# Changing a nanobody against a spotted fever group acyltransferase

The surface this nanobody covers is mostly helical, with charged side chains scattered among aliphatic and aromatic ones. It belongs to acyl-[acyl-carrier-protein]--UDP-N-acetylglucosamine O-acyltransferase from the spotted fever group, and the sequence shown may be just one domain.

Target: MKFGFFEKIHAFFKTAKYNSCYEQKRDLIKLKNKSSKEIDQIKTDIKNIKAAIKKIEASVEEIKQLNDYISLAIVSLKDKYFNIKDFEKDLFWKNWQENFEDLNKVTPYF

Starting nanobody: DVQLVESGGGLVQPGGSLRLSCAASESIANIYLLAWYRQGPGEQRELVAVISSFNNSYYADSVKGRFTISRDNAKNMVYLLMSNLRPEDTAVYYCNRLYGTPWGQGTQVTVSS

This is the structural model for those sequences.
Amino acid sequence: MKFGFFEKIHAFFKTAKYNSCYEQKRDLIKLKNKSSKEIDQIKTDIKNIKAAIKKIEASVEEIKQLNDYISLAIVSLKDKYFNIKDFEKDLFWKNWQENFEDLNKVTPYF
Amino acid sequence: DVQLVESGGGLVQPGGSLRLSCAASESIANIYLLAWYRQGPGEQRELVAVISSFNNSYYADSVKGRFTISRDNAKNMVYLLMSNLRPEDTAVYYCNRLYGTPWGQGTQVTVSS
Repeated sequence: MKFGFFEKIHAFFKTAKYNSCYEQKRDLIKLKNKSSKEIDQIKTDIKNIKAAIKKIEASVEEIKQLNDYISLAIVSLKDKYFNIKDFEKDLFWKNWQENFEDLNKVTPYF
Repeated sequence: DVQLVESGGGLVQPGGSLRLSCAASESIANIYLLAWYRQGPGEQRELVAVISSFNNSYYADSVKGRFTISRDNAKNMVYLLMSNLRPEDTAVYYCNRLYGTPWGQGTQVTVSS
């Protein structure tokens, strides 16, 4: 009897459609969970990067203080032991001062 | 280039005091080393004092303990307070970046009895 056959085919397609929807939902849930884990890892990495930047900022400030001390010590030595005209012609120290001024303009954007 | 204009010079008696001023055409906040120089009659220009953007200072031995350099970044000014002045302090005083060019006109300081 072909009616029983068509009913079995219809039930099969309903079951197949339901299983496909269930599998799609399961797959979307897996993707959501994977994406959530990746987001949590990114948040952890950002936290670690921010901590590293803070340490770098502290080290940069210490280097600026040391450079100030060294620069004034060098000025003292040059003033004491060298002719001012030779000092004025020393492009190395002009460039050093300008480079340090450029470094002092750089602020972390983090 | 930053333009620096010196003022405040004059005639003063030995032992007197004088404050020199240096007005900048631009912000000095980012200028690391600012200096006062002087040139006496028939002499070479010499460094008098230096101040860093950290407000640390260097002074030539001839003026140490008598002169004070300072900077005011908000007003774009550099100062030289001169105390217990001597005839040998007679010079044209110049303000500049350390190793900077060009030089301004300077301001004349004359110490005589």

All structures here are computed, and every effect on binding comes from a calculated interface score rather than an experiment. Residues are numbered sequentially along each chain, not by an antibody scheme. Each candidate is built from and compared with the parent, the best design so far.

## Tyr32 to Arg and Tyr58 to Ile

What follows when tyrosines in the nanobody's CDR1 and CDR2 loops become arginine and isoleucine?

Predicted affinity decreases. In the parent, Tyr32 hydrogen-bonds to the target's Asp68 and lies against its Ser71, Phe100 and Glu101, while Tyr58 hydrogen-bonds to the target's Asp79. The candidate has no reliable pose, so the loss of these aromatic contacts is only a possible cause.

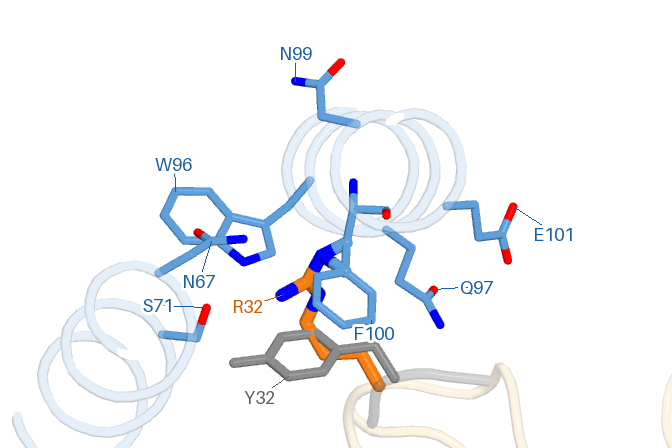
Tyr32 to Arg near the target's Ser71, Phe100 and Glu101, with the old side chain gray, the new one orange and target residues blue. Only one of the repeated predictions is pictured each time, with dashes for its possible hydrogen bonds; the description keeps to bonds found in a majority of the models.

## Ile31 to Arg and Leu98 to Asn

How do polar side chains fare at these hydrophobic positions in CDR1 and CDR3?

They are predicted to impair binding severely. Ile31 only grazes the target's Glu101, and Leu98 its Val75 and Gln97. Such light contacts do not explain the drop, and the candidate cannot be placed with confidence.

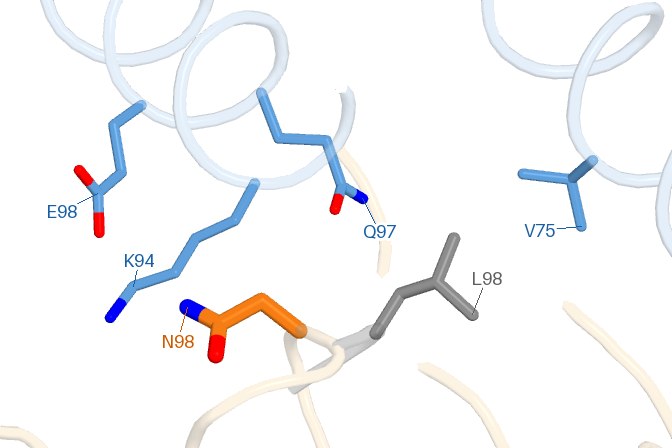
Leu98 to Asn near the target's Val75 and Gln97.

## Tyr32 to Met and Leu98 to Val

What do a flexible methionine in CDR1 and a shorter, branched valine in CDR3 do?

Together they are expected to enhance affinity, and this candidate becomes the parent. Met32 gives up the hydrogen bond to the target's Asp68 but keeps a backbone bond to its Glu101 and rests against its Ser71 and Gln97. Val98 meets the target's Val75 and Phe87 and makes a backbone bond to its Gln97, where leucine made only glancing contact. Better nonpolar fit may be responsible, though neither change can be credited alone.

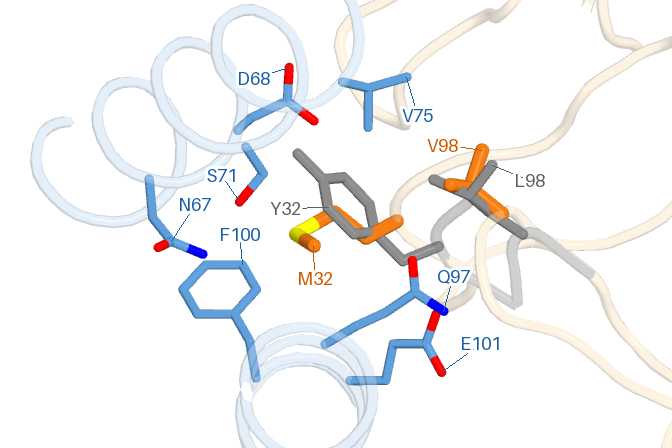
Tyr32 to Met and Leu98 to Val among the target's Asp68, Ser71, Val75, Gln97 and Glu101.

## Asn30 to Tyr and Phe54 to Leu

What happens when CDR1 gains an aromatic ring and CDR2 gives one up?

Predicted affinity increases, and both changes pass into the new parent. Asn30 touches the target's Asn104 and Lys105; Tyr30 adds contact with its Glu101 and a backbone hydrogen bond to Asn104. Leu54 retains the target's Gln65 and Asp68 but lets go of its Glu61 and Lys64. Broader packing by Tyr30, and by Met32, which now reaches the target's Trp96, may outweigh that loss and the loss of nanobody Ser53's bonds to Asp68.

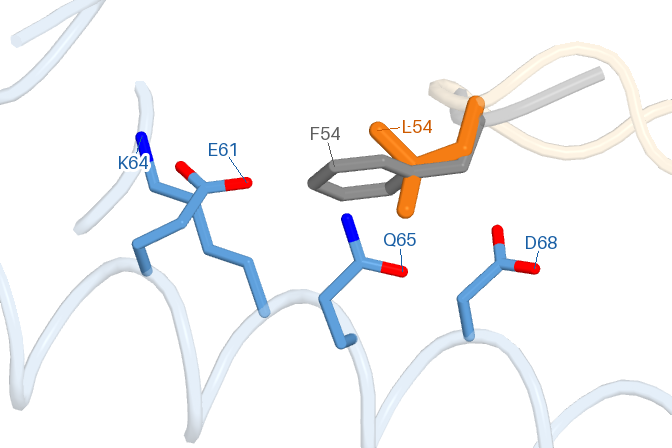
Phe54 to Leu beside the target's Glu61, Lys64, Gln65 and Asp68.

## Tyr30 to Phe and Tyr58 to Val

What is the effect of removing a hydroxyl in CDR1 and a whole phenol ring in CDR2?

The candidate is far inferior by the score, and its pose is uncertain. Phenylalanine keeps the ring that Tyr30 lays against the target's Lys105, whereas valine cannot reproduce Tyr58's hydrogen bond to the target's Asp79. Chemistry therefore casts more suspicion on position 58, without settling the matter.

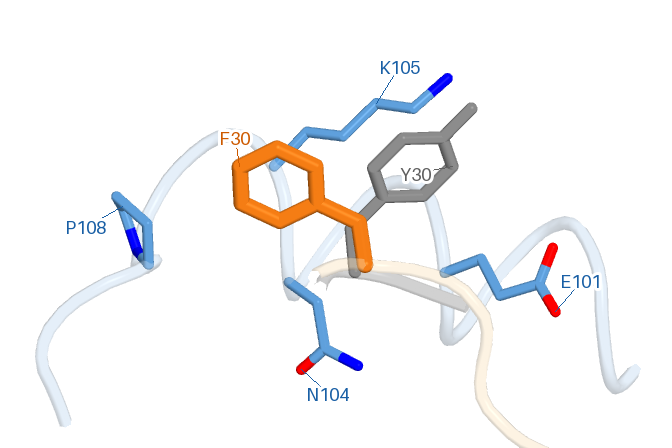
Tyr30 to Phe near the target's Glu101, Asn104 and Lys105.

## Leu33 to Glu and Thr101 to Asp

How does the interface respond to new acids in CDR1 and CDR3?

Predicted affinity falls sharply. Leu33 packs against the target's Ser71 and Leu72; Glu33 keeps Ser71 and bonds to the Leu72 backbone, but puts charge in a partly nonpolar spot. The nanobody's Thr101 touches the target's Glu88 and hydrogen-bonds to its Lys94, while aspartate holds no lasting contact, perhaps because Glu88 repels it.

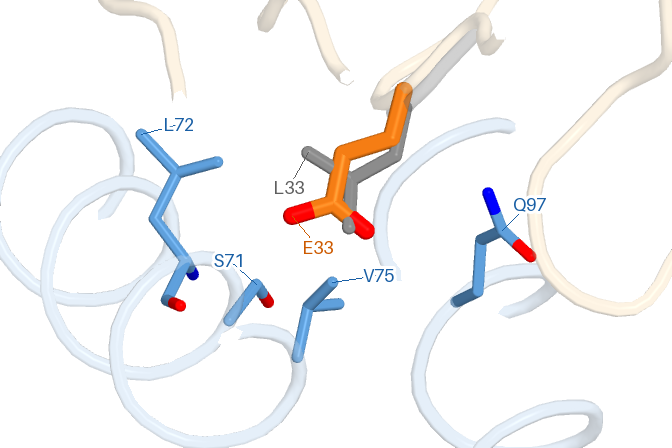
Leu33 to Glu by the target's Ser71, Leu72 and Val75.

## Tyr99 to Gln and Gly100 to His

What comes of changing these neighbors in CDR3?

The pair is expected to reduce affinity greatly. Tyr99 hydrogen-bonds to the target's Lys78 and packs broadly against its Phe87, Asp90, Trp93, Lys94 and Gln97. Glutamine finds new hydrogen bonds, mostly to target backbone, but loses Lys78, Gln97 and the packing on Phe87. His100 makes no stable contact where glycine brushed the surface. The new polar bonds seem a poor substitute for a ring among aromatic neighbors.

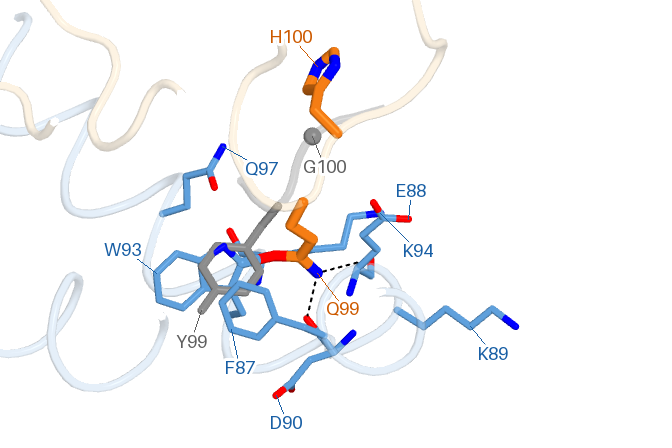
Tyr99 to Gln and Gly100 to His near the target's Phe87, Glu88, Trp93 and Lys94.

## Leu54 to Ile and Gly100 to Leu

How does a leucine isomer in CDR2 combine with added bulk in CDR3?

The changes are predicted to impair binding substantially. Ile54 loses the target's Gln65 but gains a backbone bond to its Asp68, and Leu100 reaches its Lys94. Elsewhere, nanobody Leu47 leaves the target's Phe87. These mixed shifts do not account for so large a drop; one possibility is that CDR3 needs glycine's backbone freedom.

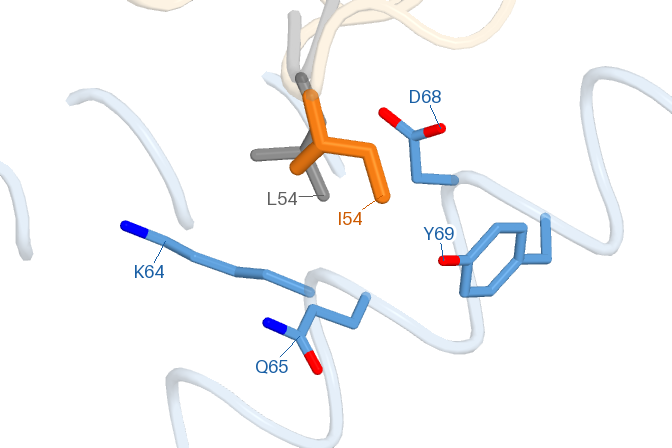
Leu54 to Ile beside the target's Gln65 and Asp68.

## Tyr30 to Trp and Tyr99 to Gln

What does a larger ring in CDR1 do alongside glutamine in CDR3?

By the score, this candidate is much inferior. Trp30 keeps the target's Glu101 and Lys105 and the backbone bond to its Asn104, but no longer packs on Asn104. Gln99 again bonds to target backbone while giving up the Lys78 bond and Phe87 packing. Two large drops with different partners implicate Gln99, although it is never tested alone.

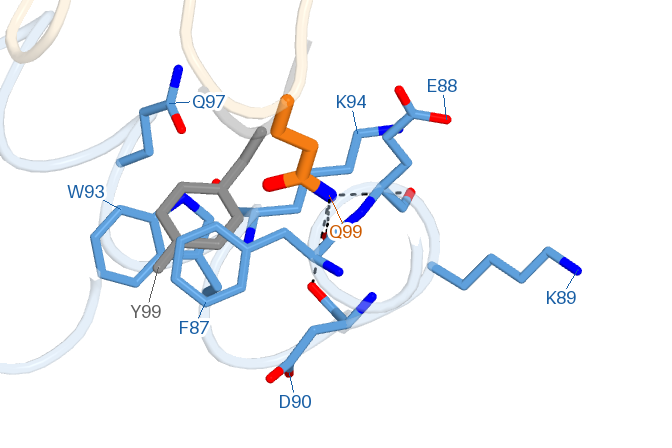
Tyr99 to Gln among the target's Phe87, Glu88, Asp90, Trp93 and Lys94.

## Asn56 to Met and Tyr58 to Leu

What if two polar side chains in CDR2 become nonpolar?

A steep decrease in affinity is predicted, and no dependable pose emerges. In the parent, Asn56 hydrogen-bonds to the target's Asp68 and Tyr58 to its Asp79. Neither new side chain can donate such a bond, which may leave both carboxylates poorly satisfied.

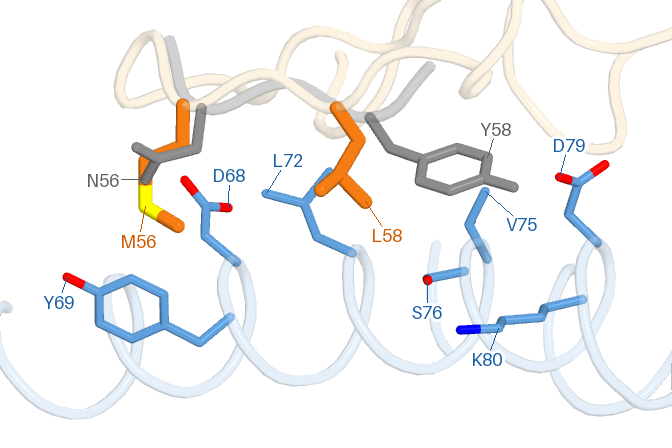
Asn56 to Met and Tyr58 to Leu along the target's Asp68, Leu72, Ser76 and Asp79.

## Tyr30 to Phe and Thr101 to Glu

How does phenylalanine in CDR1 pair with a long acidic side chain in CDR3?

The pairing is expected to reduce affinity. Phe30 keeps the target's Asn104 and Lys105 but loses its Glu101. The nanobody's new glutamate gives up threonine's bond to the target's Lys94 and sits near the like charge of its Glu88. Repulsion there would also fit the earlier aspartate result.

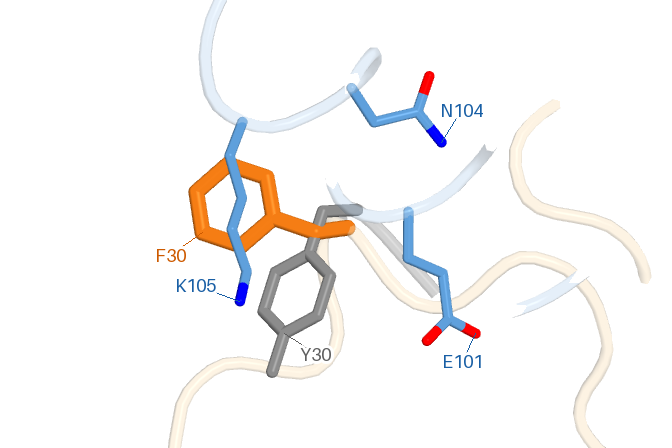
Tyr30 to Phe against the target's Glu101, Asn104 and Lys105.

## Tyr30 to Phe and Tyr58 to Ile

What happens when the same phenylalanine accompanies isoleucine in CDR2?

Predicted affinity decreases markedly. Phe30 makes the same contacts as in the previous candidate. Ile58 packs on the target's Leu72, Val75 and Ser76 but loses its Asp79, and nanobody Tyr99 loses its bond to the target's Lys78. Since Phe30 costs less when paired with the CDR3 glutamate, position 58 is the likelier source of the extra loss.

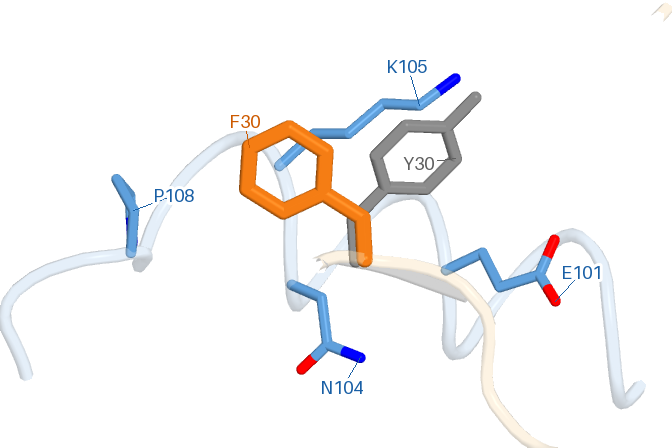
Tyr30 to Phe with the target's Glu101, Asn104, Lys105 and Pro108.

## Met32 to Arg and Tyr58 to Ile

How do arginine in CDR1 and isoleucine in CDR2 fare on the current parent?

They are predicted to impair binding heavily, and the model finds no convincing placement. Met32 nestles among the target's Ser71, Trp96, Gln97, Phe100 and Glu101, a partly aromatic site that may accommodate a charge poorly. Ile58 also removes the hydroxyl that bonds to the target's Asp79, so the causes cannot be separated.

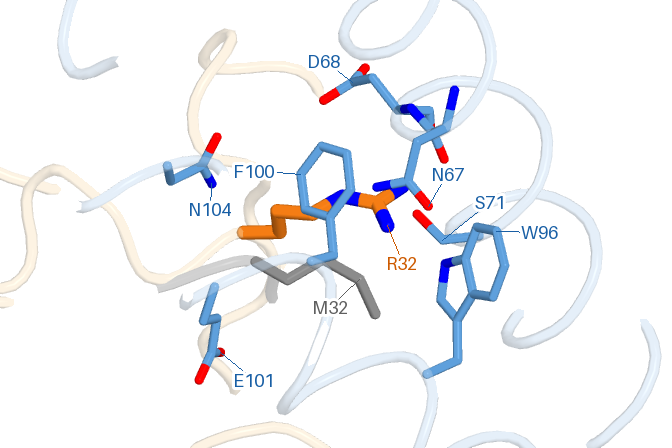
Met32 to Arg, with the candidate laid onto the parent's pose, near the target's Ser71, Trp96, Phe100 and Glu101.

## Leu54 to Gln and Tyr99 to Met

What results from an amide in CDR2 and a flexible nonpolar chain in CDR3?

The score places this candidate far below the parent. Gln54 trades packing on the target's Gln65 for a hydrogen bond to it. Met99 still touches the target's Phe87, Trp93 and Lys94 but lacks tyrosine's bonds to its Lys78 and Gln97, suggesting that nonpolar contact alone is insufficient here.

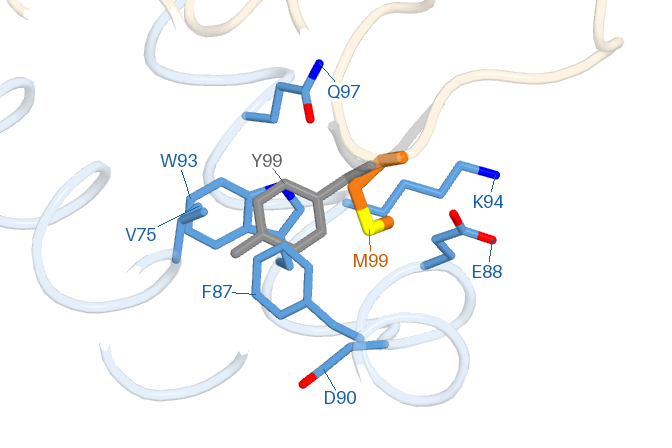
Tyr99 to Met among the target's Phe87, Glu88, Trp93 and Lys94.

## Ser57 to Tyr and Val98 to Tyr

What do additional tyrosines in CDR2 and CDR3 bring?

A decrease in affinity is predicted. Tyr57, like serine, only skims the target's Leu72. Tyr98 adds the target's Val75 and Trp93 to valine's contact with Phe87, but nanobody Met32 loses the target's Trp96 and Leu33 loses its Ser71. The extra bulk may be displacing CDR1.

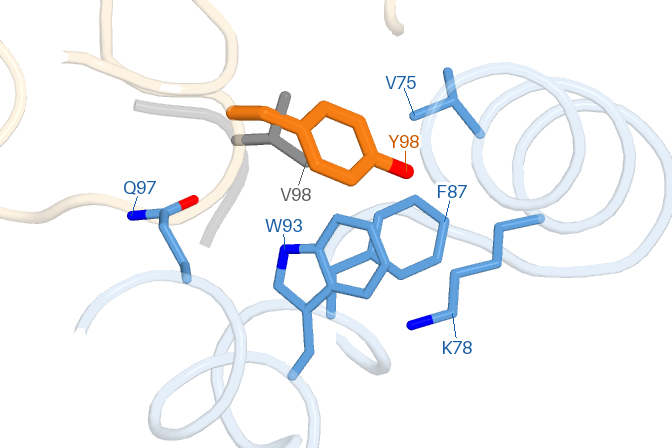
Val98 to Tyr near the target's Val75, Phe87 and Trp93.

## Leu54 to Val and Tyr99 to Phe

What follows from trimming a carbon in CDR2 and a hydroxyl in CDR3?

These small changes are expected to reduce affinity drastically, and the pose is unresolved. Valine has less reach than Leu54, which touches the target's Gln65 and Asp68. Phenylalanine keeps Tyr99's ring but lacks the hydroxyl to bond with the target's Lys78. Either loss could matter.

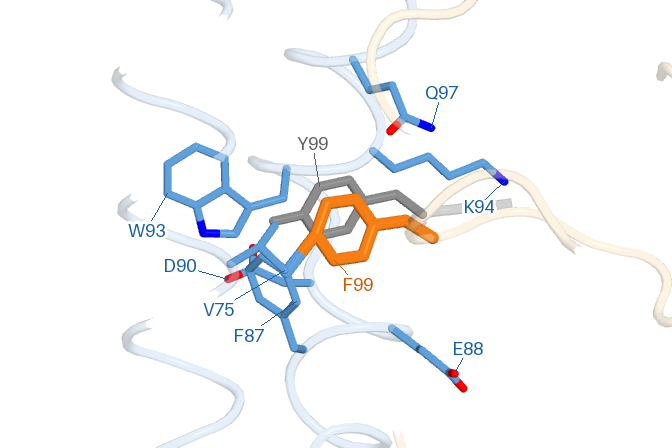
Tyr99 to Phe near the target's Phe87, Asp90, Trp93 and Lys94.

## Tyr30 to Asp and Met32 to Tyr

How does CDR1 respond to an acid at one position and its original tyrosine at another?

The candidate is greatly inferior by the score and has no trustworthy pose. Asp30 replaces a ring that lies on the target's Glu101 with a like charge, which may be repelled. Tyr32 fits the starting complex but could suit this parent less well than the flexible methionine beside the target's Trp96 and Phe100.

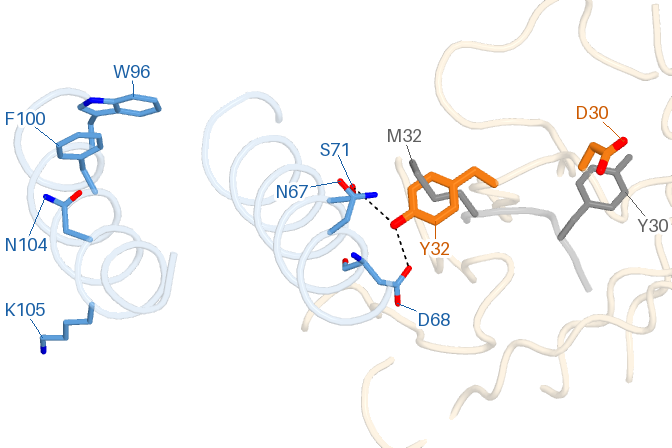
Tyr30 to Asp and Met32 to Tyr near the target's Trp96, Phe100, Asn104 and Lys105.

## What this target wants from a binder

The best design carries Asn30 to Tyr, Tyr32 to Met, Phe54 to Leu and Leu98 to Val. Its predicted affinity is far higher than the starting nanobody's, and its modelled interface is moderately confident.

Final nanobody: DVQLVESGGGLVQPGGSLRLSCAASESIAYIMLLAWYRQGPGEQRELVAVISSLNNSYYADSVKGRFTISRDNAKNMVYLLMSNLRPEDTAVYYCNRVYGTPWGQGTQVTVSS

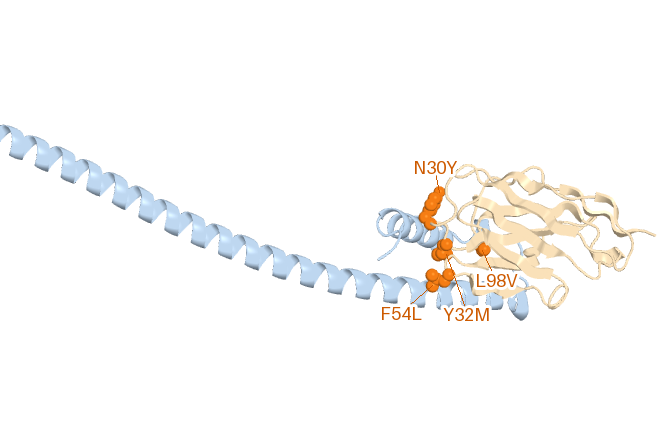
The whole final complex, with the target pale blue, the nanobody pale orange and side chains that differ from the start as orange spheres.

Because changes always come in pairs, preferences at single positions remain inferences. In CDR1, the predictions favor tyrosine at 30 against the target's Glu101, Asn104 and Lys105, methionine at 32 beside its Trp96 and Phe100, and leucine at 33 on its Leu72. In CDR2, they favor leucine at 54 and hydrogen-bond donors for the target's aspartates: Ser52 and Asn56 for Asp68, and Tyr58 for Asp79.

In CDR3, the favored design keeps Arg97 salt-bridged to the target's Glu101, a compact Val98 on its Phe87, and Tyr99 joining aromatic packing to a hydrogen bond with its Lys78. Glycine at 100 and a neutral, polar threonine at 101 complete the loop.

The predictions argue against replacing Tyr58 or Tyr99, placing acids at nanobody positions 30, 33 or 101, putting arginine at 32, or adding bulk at 98 or 100, even where such changes create new contacts.